# Mutating an antibody Fv against a Rhodococcus ANTAR domain-containing protein

The target, from an ANTAR domain-containing protein of Rhodococcus sp. NBC_00297: MSQHQPADSPDDTKQAARLRSALDHRRIEAMAVGIVMVIDDVGILEATARIAADAQRQGMDIHALAATICHTRIYP

The starting antibody Fv: VH: EVQLLQSGAELVRPGALVKLSCKASGFTITDYHMHWVKQRPEQGLEWFGWIYPKLGTTIYDPKFQGKASITADTSSNTAYLQLSSLTSEDTAVYYCAGSGGGFIPGAYWGQGTSVTVSS VL: DVLMTQTPLSLPVSLGDQASISCRSSQSLLRRNGNNLLEWYLQKPGQSPKLLIYKASNRASGVPDRFSGSGSGTDFTLKISRVEAEDLGVYYCFQIRTAIGTFGGGTKLEIK

Folding the sequences together gives this model.
């Protein structure tokens, strides 16, 4: 029984791009949590809760706030 | 008892690569930021960067990015600092330190590892 | 990049004197929650640094109450009310407010 895999499919290219995007979002969120943890000297759950609370306070999407934190390394 | 035990002194030639270790006991590095700090002879402290092993995230001082690579092995509870393209400017004592998680920041420092780059 | 400037570089004292060490940062270390993210360390000869003060004014566990930290924003001070021989060494301020840490240049506390 031979295994046959299509190559260079447009759908495979789109799925690879989606996977890379999802992995990048996870990296950004993880980095933001790590930044808040080291700045505020708190554990992962508390840092995550602070980011969520700040996003809610600002009317922001949590992922957008995480990206801002990572890009600027500023957590007001 | 909480302890950070660092690897032994290194005597290396210019251009070489060295990998220093920092083994924790009494706590699990997975949940902590592990920092590396350099001190050249008769000089002050220079911070290199941190790793947060649980999430695999690292941040470096830009001055040392490309020179230093910080990694961790959670199964051995050990953090590592790899230094590349060594020069005489890399002759120093290198410390590891742990922080985070509501734990007292910088309360745990290793004893330091001396690296001497000699031609 | 946050620059940390300590003064003086060397502080000669007699035992029992009060000592005062200054640390200035090029950017505010104040967090919106009101915390000043500034630490003080002591490195005795031949030893690793040890934490004395965190969040500008909180003494670490086991640190004698003759050590006190104060200041806000960009200006911080470490005071030792009565210097003892075990207090001699090099003092460093440290910030990680920007997730990238910076030490001050150090202040050597030594006997006159």
């Amino acid at each position: 029984m031979s295994q046959h895999q299509p190559a260079d499919s447009p759908d495979d290219t789109k799925q690879a791009a989606r996977l890379r995007s999802a992995l990048d979002h996870r990296r950004i969120e993880a980095m933001a949590v790590g930044i808040v943890m080291v700045i505020d000297d708190v554990g992962i759950l508390e840092a995550t809760a602070r980011i969520a609370a700040d996003a809610q306070r600002q009317g922001m999407d949590i992922h957008a706030l995480a990206a801002t934190i990572c890009h600027t390394r500023i957590y007001p | 008892e909480v302890q950070l035990l660092q690897s032994g002194a290194e005597l290396v030639r210019p251009g070489a690569l060295v990998k220093l270790s920092c083994k924790a006991s009494g706590f699990t590095i997975t949940d902590y930021h592990m920092h590396w700090v350099k001190q050249r002879p008769e000089q002050g402290l220079e911070w290199f960067g941190w790793i947060y092993p649980k999430l695999g995230t690292t941040i470096y001082d830009p001055k040392f990015q490309g020179k230093a690579s910080i990694t961790a092995d959670t199964s051995s509870n050990t953090a590592y600092l790899q230094l590349s393209s060594l020069t005489s400017e890399d002759t120093a004592v290198y410390y590891c330190a742990g922080s985070g998680g509501g734990f007292i920041p910088g309360a745990y420092w290793g004893q330091g590892t001396s690296v001497t780059v000699s031609s | 990049d946050v620059l940390m400037t300590q003064t003086p570089l060397s502080l000669p004292v007699s035992l029992g004197d009060q000592a005062s060490i200054s640390c200035r940062s090029s950017q505010s270390l104040l967090r919106r929650n009101g915390n000043n993210l500034l630490e003080w360390y002591l490195q005795k000869p031949g030893q690793s640094p040890k934490l004395l003060i965190y969040k500008a004014s909180n003494r670490a566990s086991g640190v004698p109450d003759r050590f006190s930290g104060s200041g806000s924003g960009t200006d911080f001070t470490l005071k030792i009310s009565r210097v003892e021989a075990e207090d001699l060494g090099v003092y460093y301020c440290f910030q990680i407010r920007t997730a990238i840490g910076t030490f001050g240049g150090g202040t050597k506390l030594e006997i006159k």

The site comprises a largely hydrophobic helical stretch from Ala30 to Asp40, the Asp41–Gly43 loop, nearby Ile44 and Arg50, and the C-terminal tail, Arg73–Pro76. Antibody residues are marked VH or VL and numbered sequentially along each chain; unmarked residues are the target's. Each step is compared with the parent, the best design so far. All structures and binding effects here are computed predictions, not measurements.

## Step 1: VH His33→Leu

What happens when leucine replaces this CDR-H1 histidine?

The mutation is predicted to destabilize the complex. Histidine hydrogen-bonds to the Gly34 backbone and rests against Gly34, Met37 and Val38, whereas leucine keeps only the last two contacts. A branched side chain may fit this helix surface less well than a flat ring.

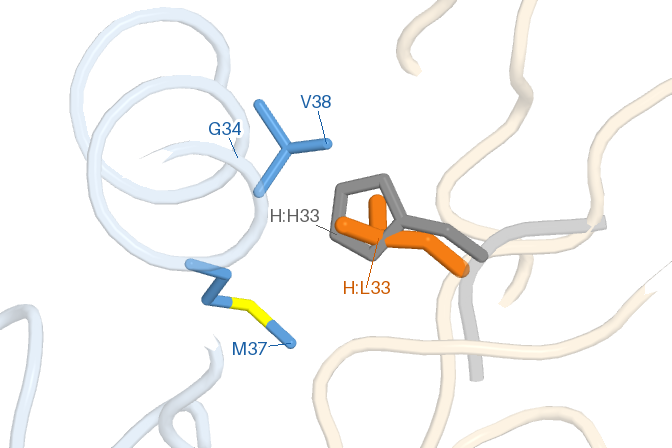
VH His33→Leu beside Gly34, Met37 and Val38, with the old side chain gray, the new one orange and target residues blue. The close-ups each come from a single predicted structure, whose polar contacts are dashed; some don't hold up in repeat predictions, and the text doesn't count them.

## Step 2: VL Arg97→Lys

Can lysine stand in for arginine in CDR-L3?

The predicted effect is negative. Arginine hydrogen-bonds to the Tyr75 backbone, while lysine only grazes Ile39 and Arg73. VL Arg31 picks up that bond, yet the parent stays ahead. Since the charge is unchanged, arginine's reach and broad guanidinium group probably matter.

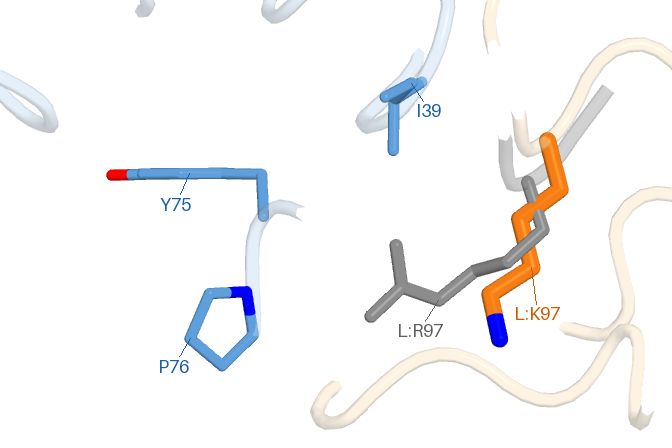
VL Arg97→Lys with Ile39, Tyr75 and Pro76.

## Step 3: VH Asp31→Glu

What does a longer acidic side chain do in CDR-H1?

The calculation shows essentially no change, and the parent stays. Both residues merely brush Met37, so the extra methylene appears to have little to act on.

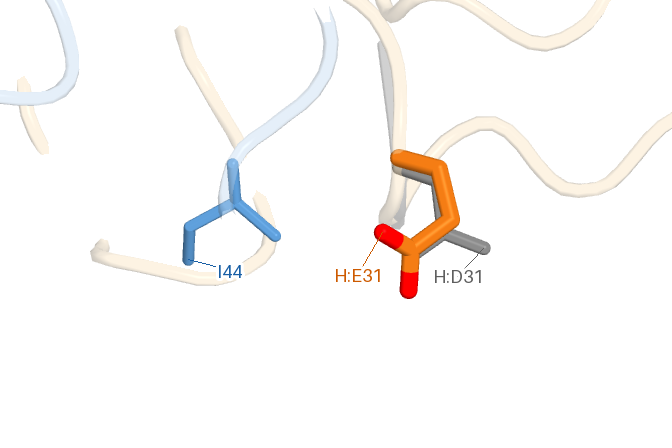
VH Asp31→Glu with Ile44.

## Step 4: VL Arg31→His and VL Thr98→Phe

How do two new rings in CDR-L1 and CDR-L3 fare?

The pair is disfavored by the calculation. Histidine contacts Ile39 and hydrogen-bonds to Asp40, giving up arginine's Asp40 salt bridge and its packing on Tyr75 and Pro76. Phenylalanine adds contacts with Arg73 and Ile74, but VL Arg32 and VL Arg97 lose their bonds to the tail. Those losses may outweigh the new packing, though neither mutation is isolated.

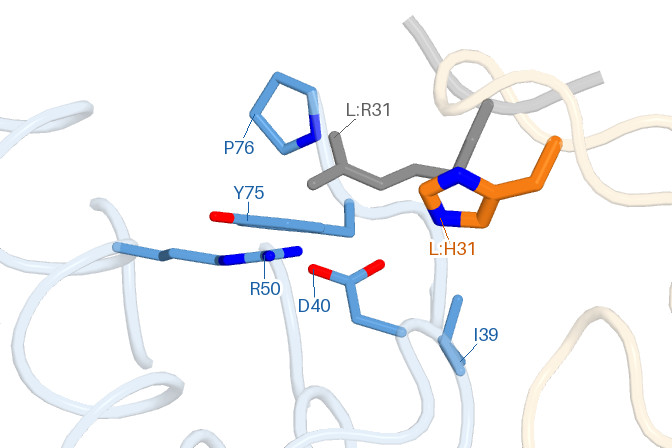
VL Arg31→His among Ile39, Asp40, Arg50, Tyr75 and Pro76.

## Step 5: VH Ile59→Thr and VH Gly102→Asn

What follows from putting polar residues in CDR-H2 and CDR-H3?

The result is a predicted loss. Isoleucine lies against Met31, Ile35 and Arg73; the smaller threonine retains only Arg73. Asparagine makes no lasting contact where glycine skimmed the Asp41–Gly43 loop. Reduced hydrophobic cover on the helix is a plausible cause.

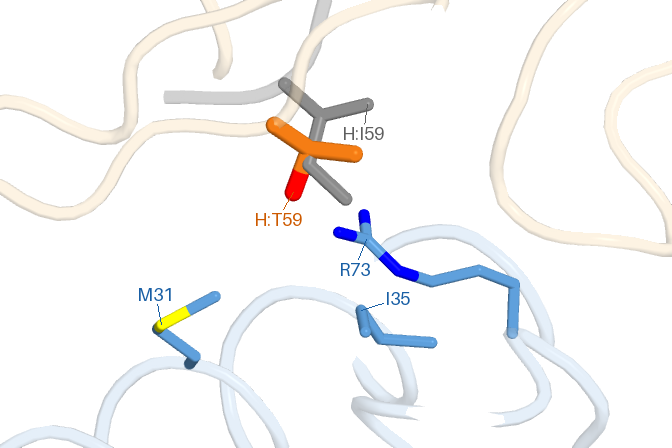
VH Ile59→Thr with Met31, Ile35 and Arg73.

## Step 6: VH Gly100→Arg and VH Gly101→Ile

How does CDR-H3 respond to side chains in place of two glycines?

Together they are predicted to destabilize the complex. Arginine hardly reaches Asp41, and the backbone hydrogen bond to that residue shifts from VH Gly100 to VH Gly102. Isoleucine gains contact with Val42, while VH His33 loses its packing on Gly34. The added bulk may restrict how the loop settles.

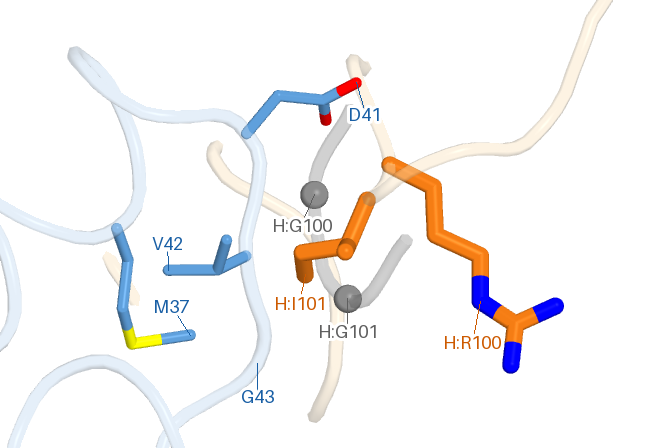
VH Gly100→Arg and VH Gly101→Ile near Met37, Asp41, Val42 and Gly43.

## Step 7: VH Phe103→Arg

What comes of trading a CDR-H3 aromatic for a positive charge?

This is a predicted gain, and the mutant becomes the parent. Phenylalanine only brushes Asp41, and arginine makes no stable target contact. The new bonds form next door, from the backbone of VH Gly101 to Gly43 and from that of VH Gly102 to Asp41. Removing the phenylalanine may let the loop lie better against the target.

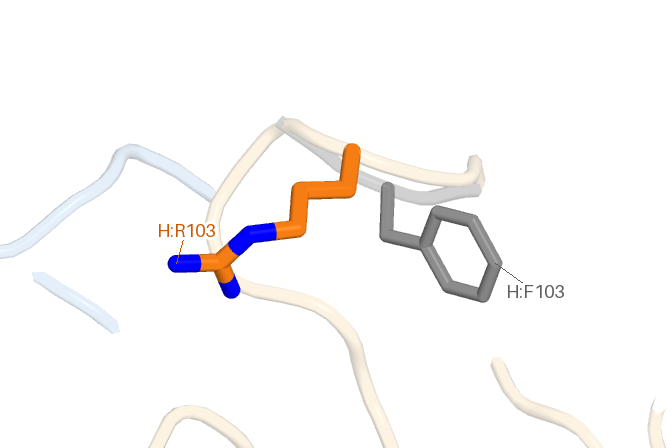
VH Phe103→Arg, with no target residue close enough to draw.

## Step 8: VL Arg97→Phe

What does an aromatic ring do at this CDR-L3 position?

The predicted effect is strongly negative. Phenylalanine cannot donate arginine's hydrogen bond to the Tyr75 backbone and scarcely meets Ile39 and Arg73. Across the interface, VH Gly101 loses its Gly43 bond too. The position seems to need polar reach more than bulk.

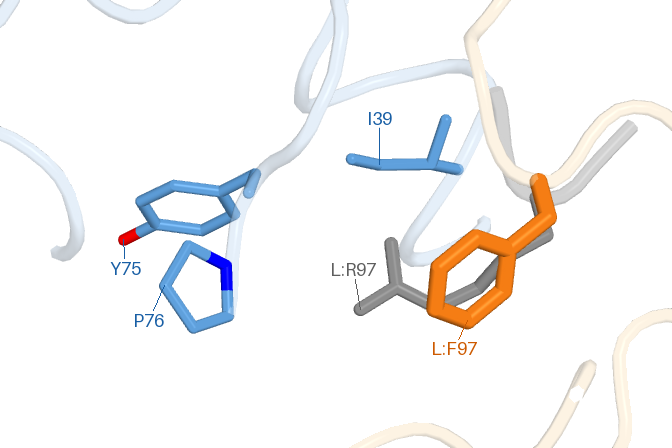
VL Arg97→Phe with Ile39, Tyr75 and Pro76.

## Step 9: VH Gly101→Tyr and VL Leu37→Tyr

What is the effect of one tyrosine in CDR-H3 and another in CDR-L1?

The predicted effect is neutral, so neither is kept. VH Tyr101 exchanges backbone bonds to Asp41 and Gly43 for packing on Val42 and Gly43. VL Tyr37 gives up leucine's Ile39 contact and hydrogen-bonds to Asp41, which also gains a salt bridge from VL Lys55. Gains and losses apparently cancel.

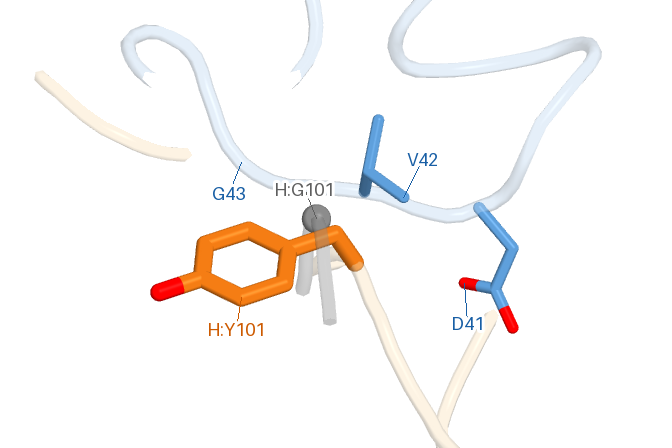
VH Gly101→Tyr beside Asp41, Val42 and Gly43.

## Step 10: VH Gly102→Asn

How does this CDR-H3 asparagine fare alone?

The calculation rates it about level with the parent, which stays. Glycine's backbone bonds to Asp41 vanish, but VH Arg103 now lies against Asp41 and Val42, perhaps compensating. This points to VH Ile59→Thr as the costly mutation in step 5, although the parent has since changed.

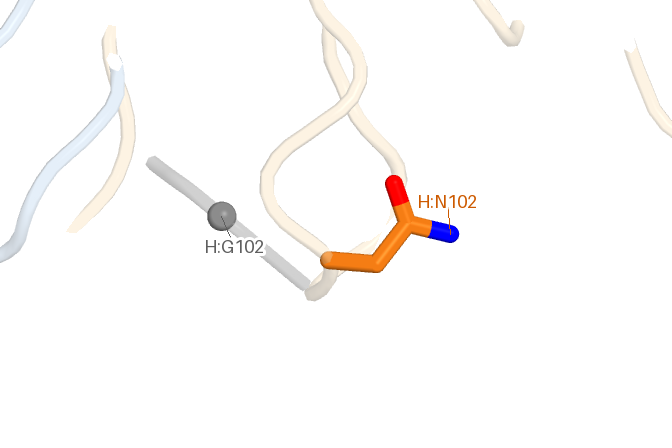
VH Gly102→Asn, with the old binder laid onto the new pose and no target residue close enough to draw.

## Step 11: VH Leu55→Pro and VH Gly102→Tyr

What do proline in CDR-H2 and tyrosine in CDR-H3 bring?

They bring a predicted loss. Leucine spans Ala30, Val33 and Ile44, but proline reaches only Ala30. Tyrosine forfeits glycine's bonds to Asp41 and finds no partner. Because step 10 tolerates losing those bonds, the uncovered hydrophobic patch is the likelier cause.

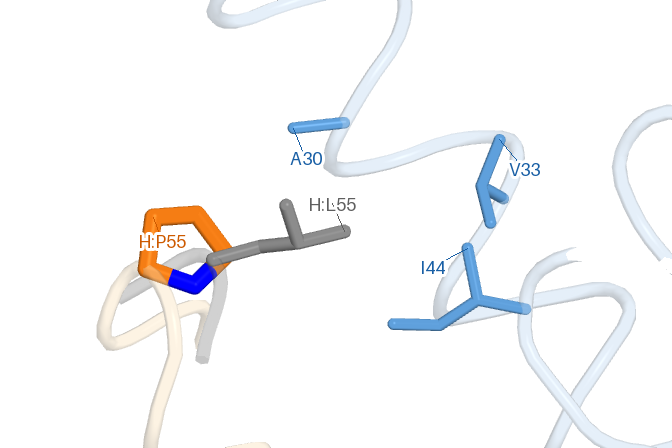
VH Leu55→Pro with Ala30, Val33 and Ile44.

## Step 12: VL Arg32→Trp

Can tryptophan take this arginine's place in CDR-L1?

It is strongly disfavored by the calculation. Packing and a backbone hydrogen bond with Pro76 survive, but the salt bridge to Asp54 disappears. Losing that charge pair probably costs more than is saved by removing a positive charge from beside Arg57.

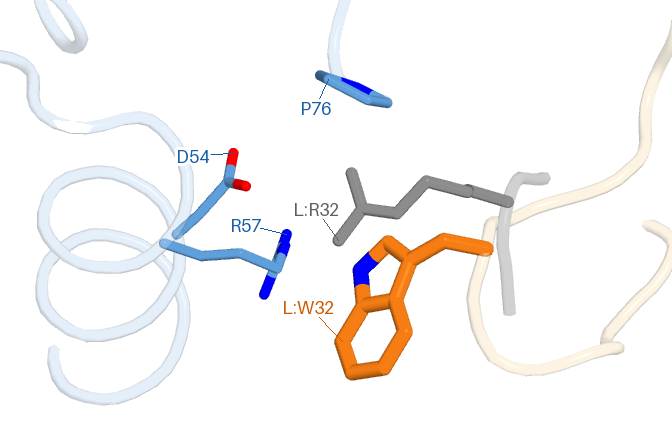
VL Arg32→Trp with Asp54, Arg57 and Pro76.

## Step 13: VH Lys54→Arg and VL Arg97→Tyr

What happens with arginine in CDR-H2 and tyrosine in CDR-L3?

The combination is predicted to destabilize the complex. At VH position 54, either residue only skims Ile44. Tyrosine, despite its hydroxyl, does not reproduce arginine's bond to the Tyr75 backbone. Steps 2 and 8 make the VL mutation the main suspect.

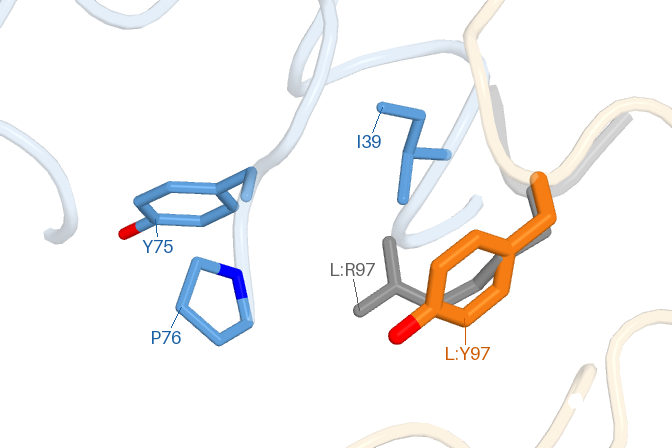
VL Arg97→Tyr with Ile39, Tyr75 and Pro76.

## Step 14: VH Leu55→Asp and VL Arg97→Phe

How does an acid in CDR-H2 combine with the CDR-L3 phenylalanine?

The outcome is a large predicted loss. Aspartate abandons Val33 and Ile44 and only grazes Ala30, while phenylalanine again lacks the Tyr75 bond. A charge is ill suited to that nonpolar patch, but the phenylalanine alone gives a large predicted loss, so aspartate's share is unclear.

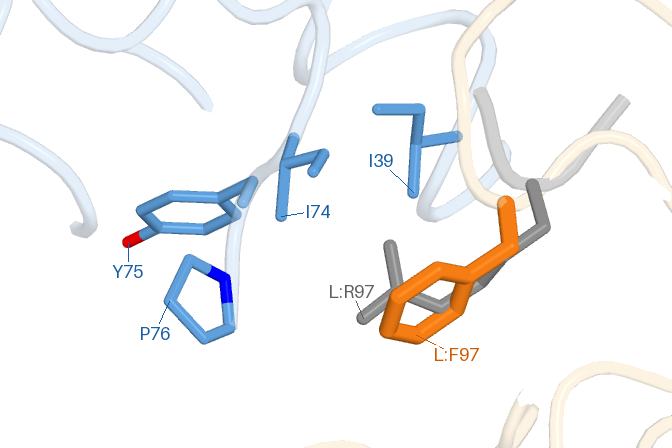
VL Arg97→Phe with Ile39, Ile74, Tyr75 and Pro76.

## Step 15: VL Arg32→Ala and VL Ala99→Gly

What does trimming side chains in CDR-L1 and CDR-L3 do?

The predicted effect is negative. Like tryptophan, alanine holds on to Pro76 but cannot pair with Asp54. Glycine removes the methyl group that sits against Ile35 and Ile39. Either loss could contribute.

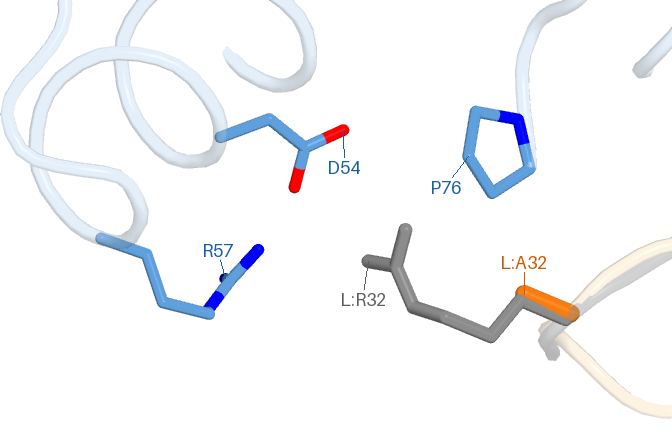
VL Arg32→Ala with Asp54, Arg57 and Pro76.

## Step 16: VH Ser99→Leu and VH Gly100→Asp

How do leucine and aspartate fare early in CDR-H3?

The calculation disfavors them. Leucine loses serine's faint contact with Val38, and aspartate places a negative charge near Asp41. Backbone bonds from VH Gly101 to Gly43 and VH Gly102 to Asp41 also break, possibly because repulsion displaces the loop.

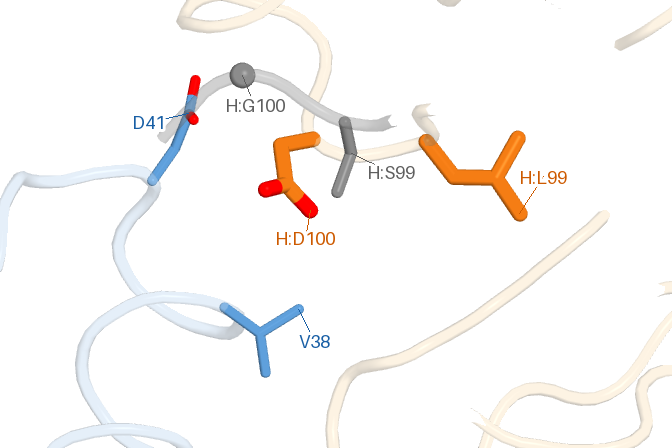
VH Ser99→Leu and VH Gly100→Asp with Val38 and Asp41, the old binder laid onto the new pose.

## Step 17: VL Leu37→Ala and VL Thr98→Gln

What follows from a shorter residue in CDR-L1 and a longer one in CDR-L3?

The pair is predicted to stabilize the complex, and both mutations enter the parent. Alanine gives up leucine's Ile39 contact, and glutamine only brushes Ile39, Arg73 and Ile74, so direct contacts do not explain the result. VL Arg31 gains a hydrogen bond to the Val38 backbone and CDR-H2 contacts shift, suggesting that the Fv reseats itself.

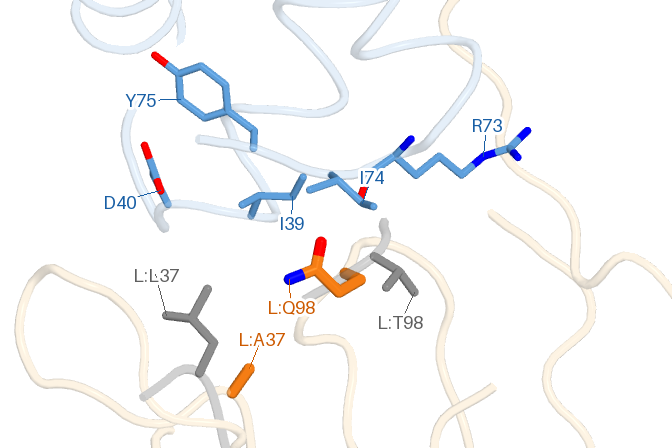
VL Leu37→Ala and VL Thr98→Gln near Ile39, Asp40, Arg73, Ile74 and Tyr75.

## Step 18: VH His33→Phe and VH Arg103→Gly

What do phenylalanine in CDR-H1 and glycine in CDR-H3 do together?

The calculation favors them, and both are kept. Phenylalanine loses the Gly34 hydrogen bond but stays against Met37 and Val38, retaining a ring that leucine lacks. Glycine trades arginine's packing on Asp41 and Val42 for a backbone hydrogen bond to Asp41. VH Trp50 regains Gly34 but loses Ile35, and VH Ile59 regains Met31. Neither mutation can be credited alone.

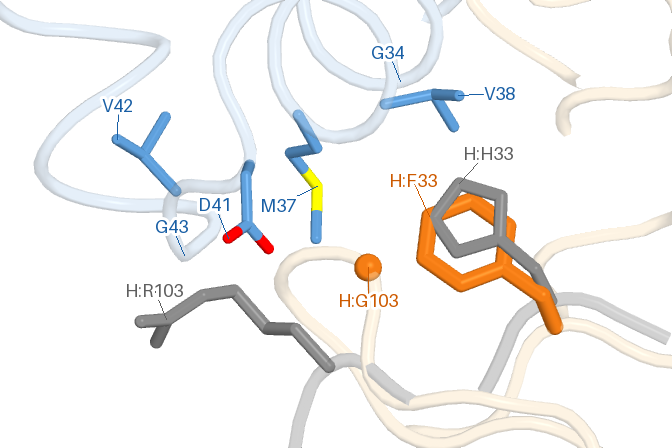
VH His33→Phe and VH Arg103→Gly with Gly34, Met37, Val38, Asp41, Val42 and Gly43.

## The resulting Fv

The best design overall carries VH His33→Phe, VH Phe103→Gly, VL Leu37→Ala and VL Thr98→Gln. It shows a large predicted gain over the start, with a confidently modelled interface.

Its sequence: VH: EVQLLQSGAELVRPGALVKLSCKASGFTITDYFMHWVKQRPEQGLEWFGWIYPKLGTTIYDPKFQGKASITADTSSNTAYLQLSSLTSEDTAVYYCAGSGGGGIPGAYWGQGTSVTVSS VL: DVLMTQTPLSLPVSLGDQASISCRSSQSLLRRNGNNALEWYLQKPGQSPKLLIYKASNRASGVPDRFSGSGSGTDFTLKISRVEAEDLGVYYCFQIRQAIGTFGGGTKLEIK

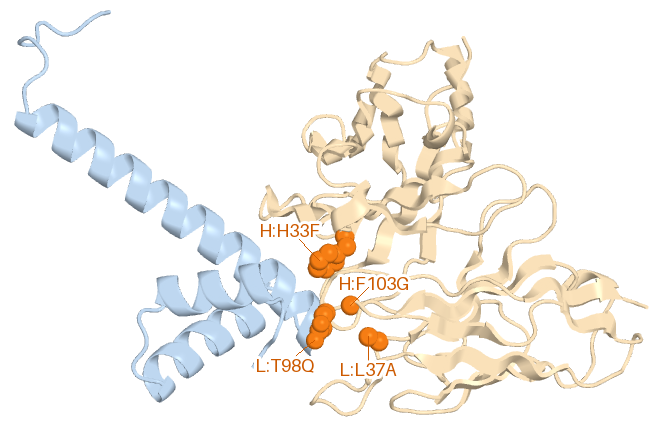
The whole final complex, with the target pale blue, the binder pale orange and side chains that differ from the start as orange spheres.

## What this target wants from a binder

The predictions favor hydrophobic cover along the helix. VH Phe33, VH Trp50 and VH Tyr52 bring aromatic rings to Gly34, Met37 and Val38. VH Leu55 covers Ala30, Val33 and Ile44, VH Ile59 covers Met31 and Ile35, and VL Ile96 and VL Ala99 meet Val38.

Around the acidic residues, they favor positive charges and hydrogen-bond donors. Asp41 is held by VL Lys55, VL Asn35 and the backbone of VH Gly103, in a glycine-rich loop. Arginine is preferred at VL 32 and VL 97, and probably VL 31, even though their partners shift: in the final model, VL Arg32 pairs with Asp40, VL Arg97 bonds to the Ile39 backbone, and VL Arg31 to the Val38 and Ile39 backbones.

The calculations argue against replacing these arginines, even with lysine at VL 97, and against leucine at VH 33. On the less direct evidence of paired mutations, they also disfavor small or polar residues at VH 55 and VH 59, and an acid facing Asp41.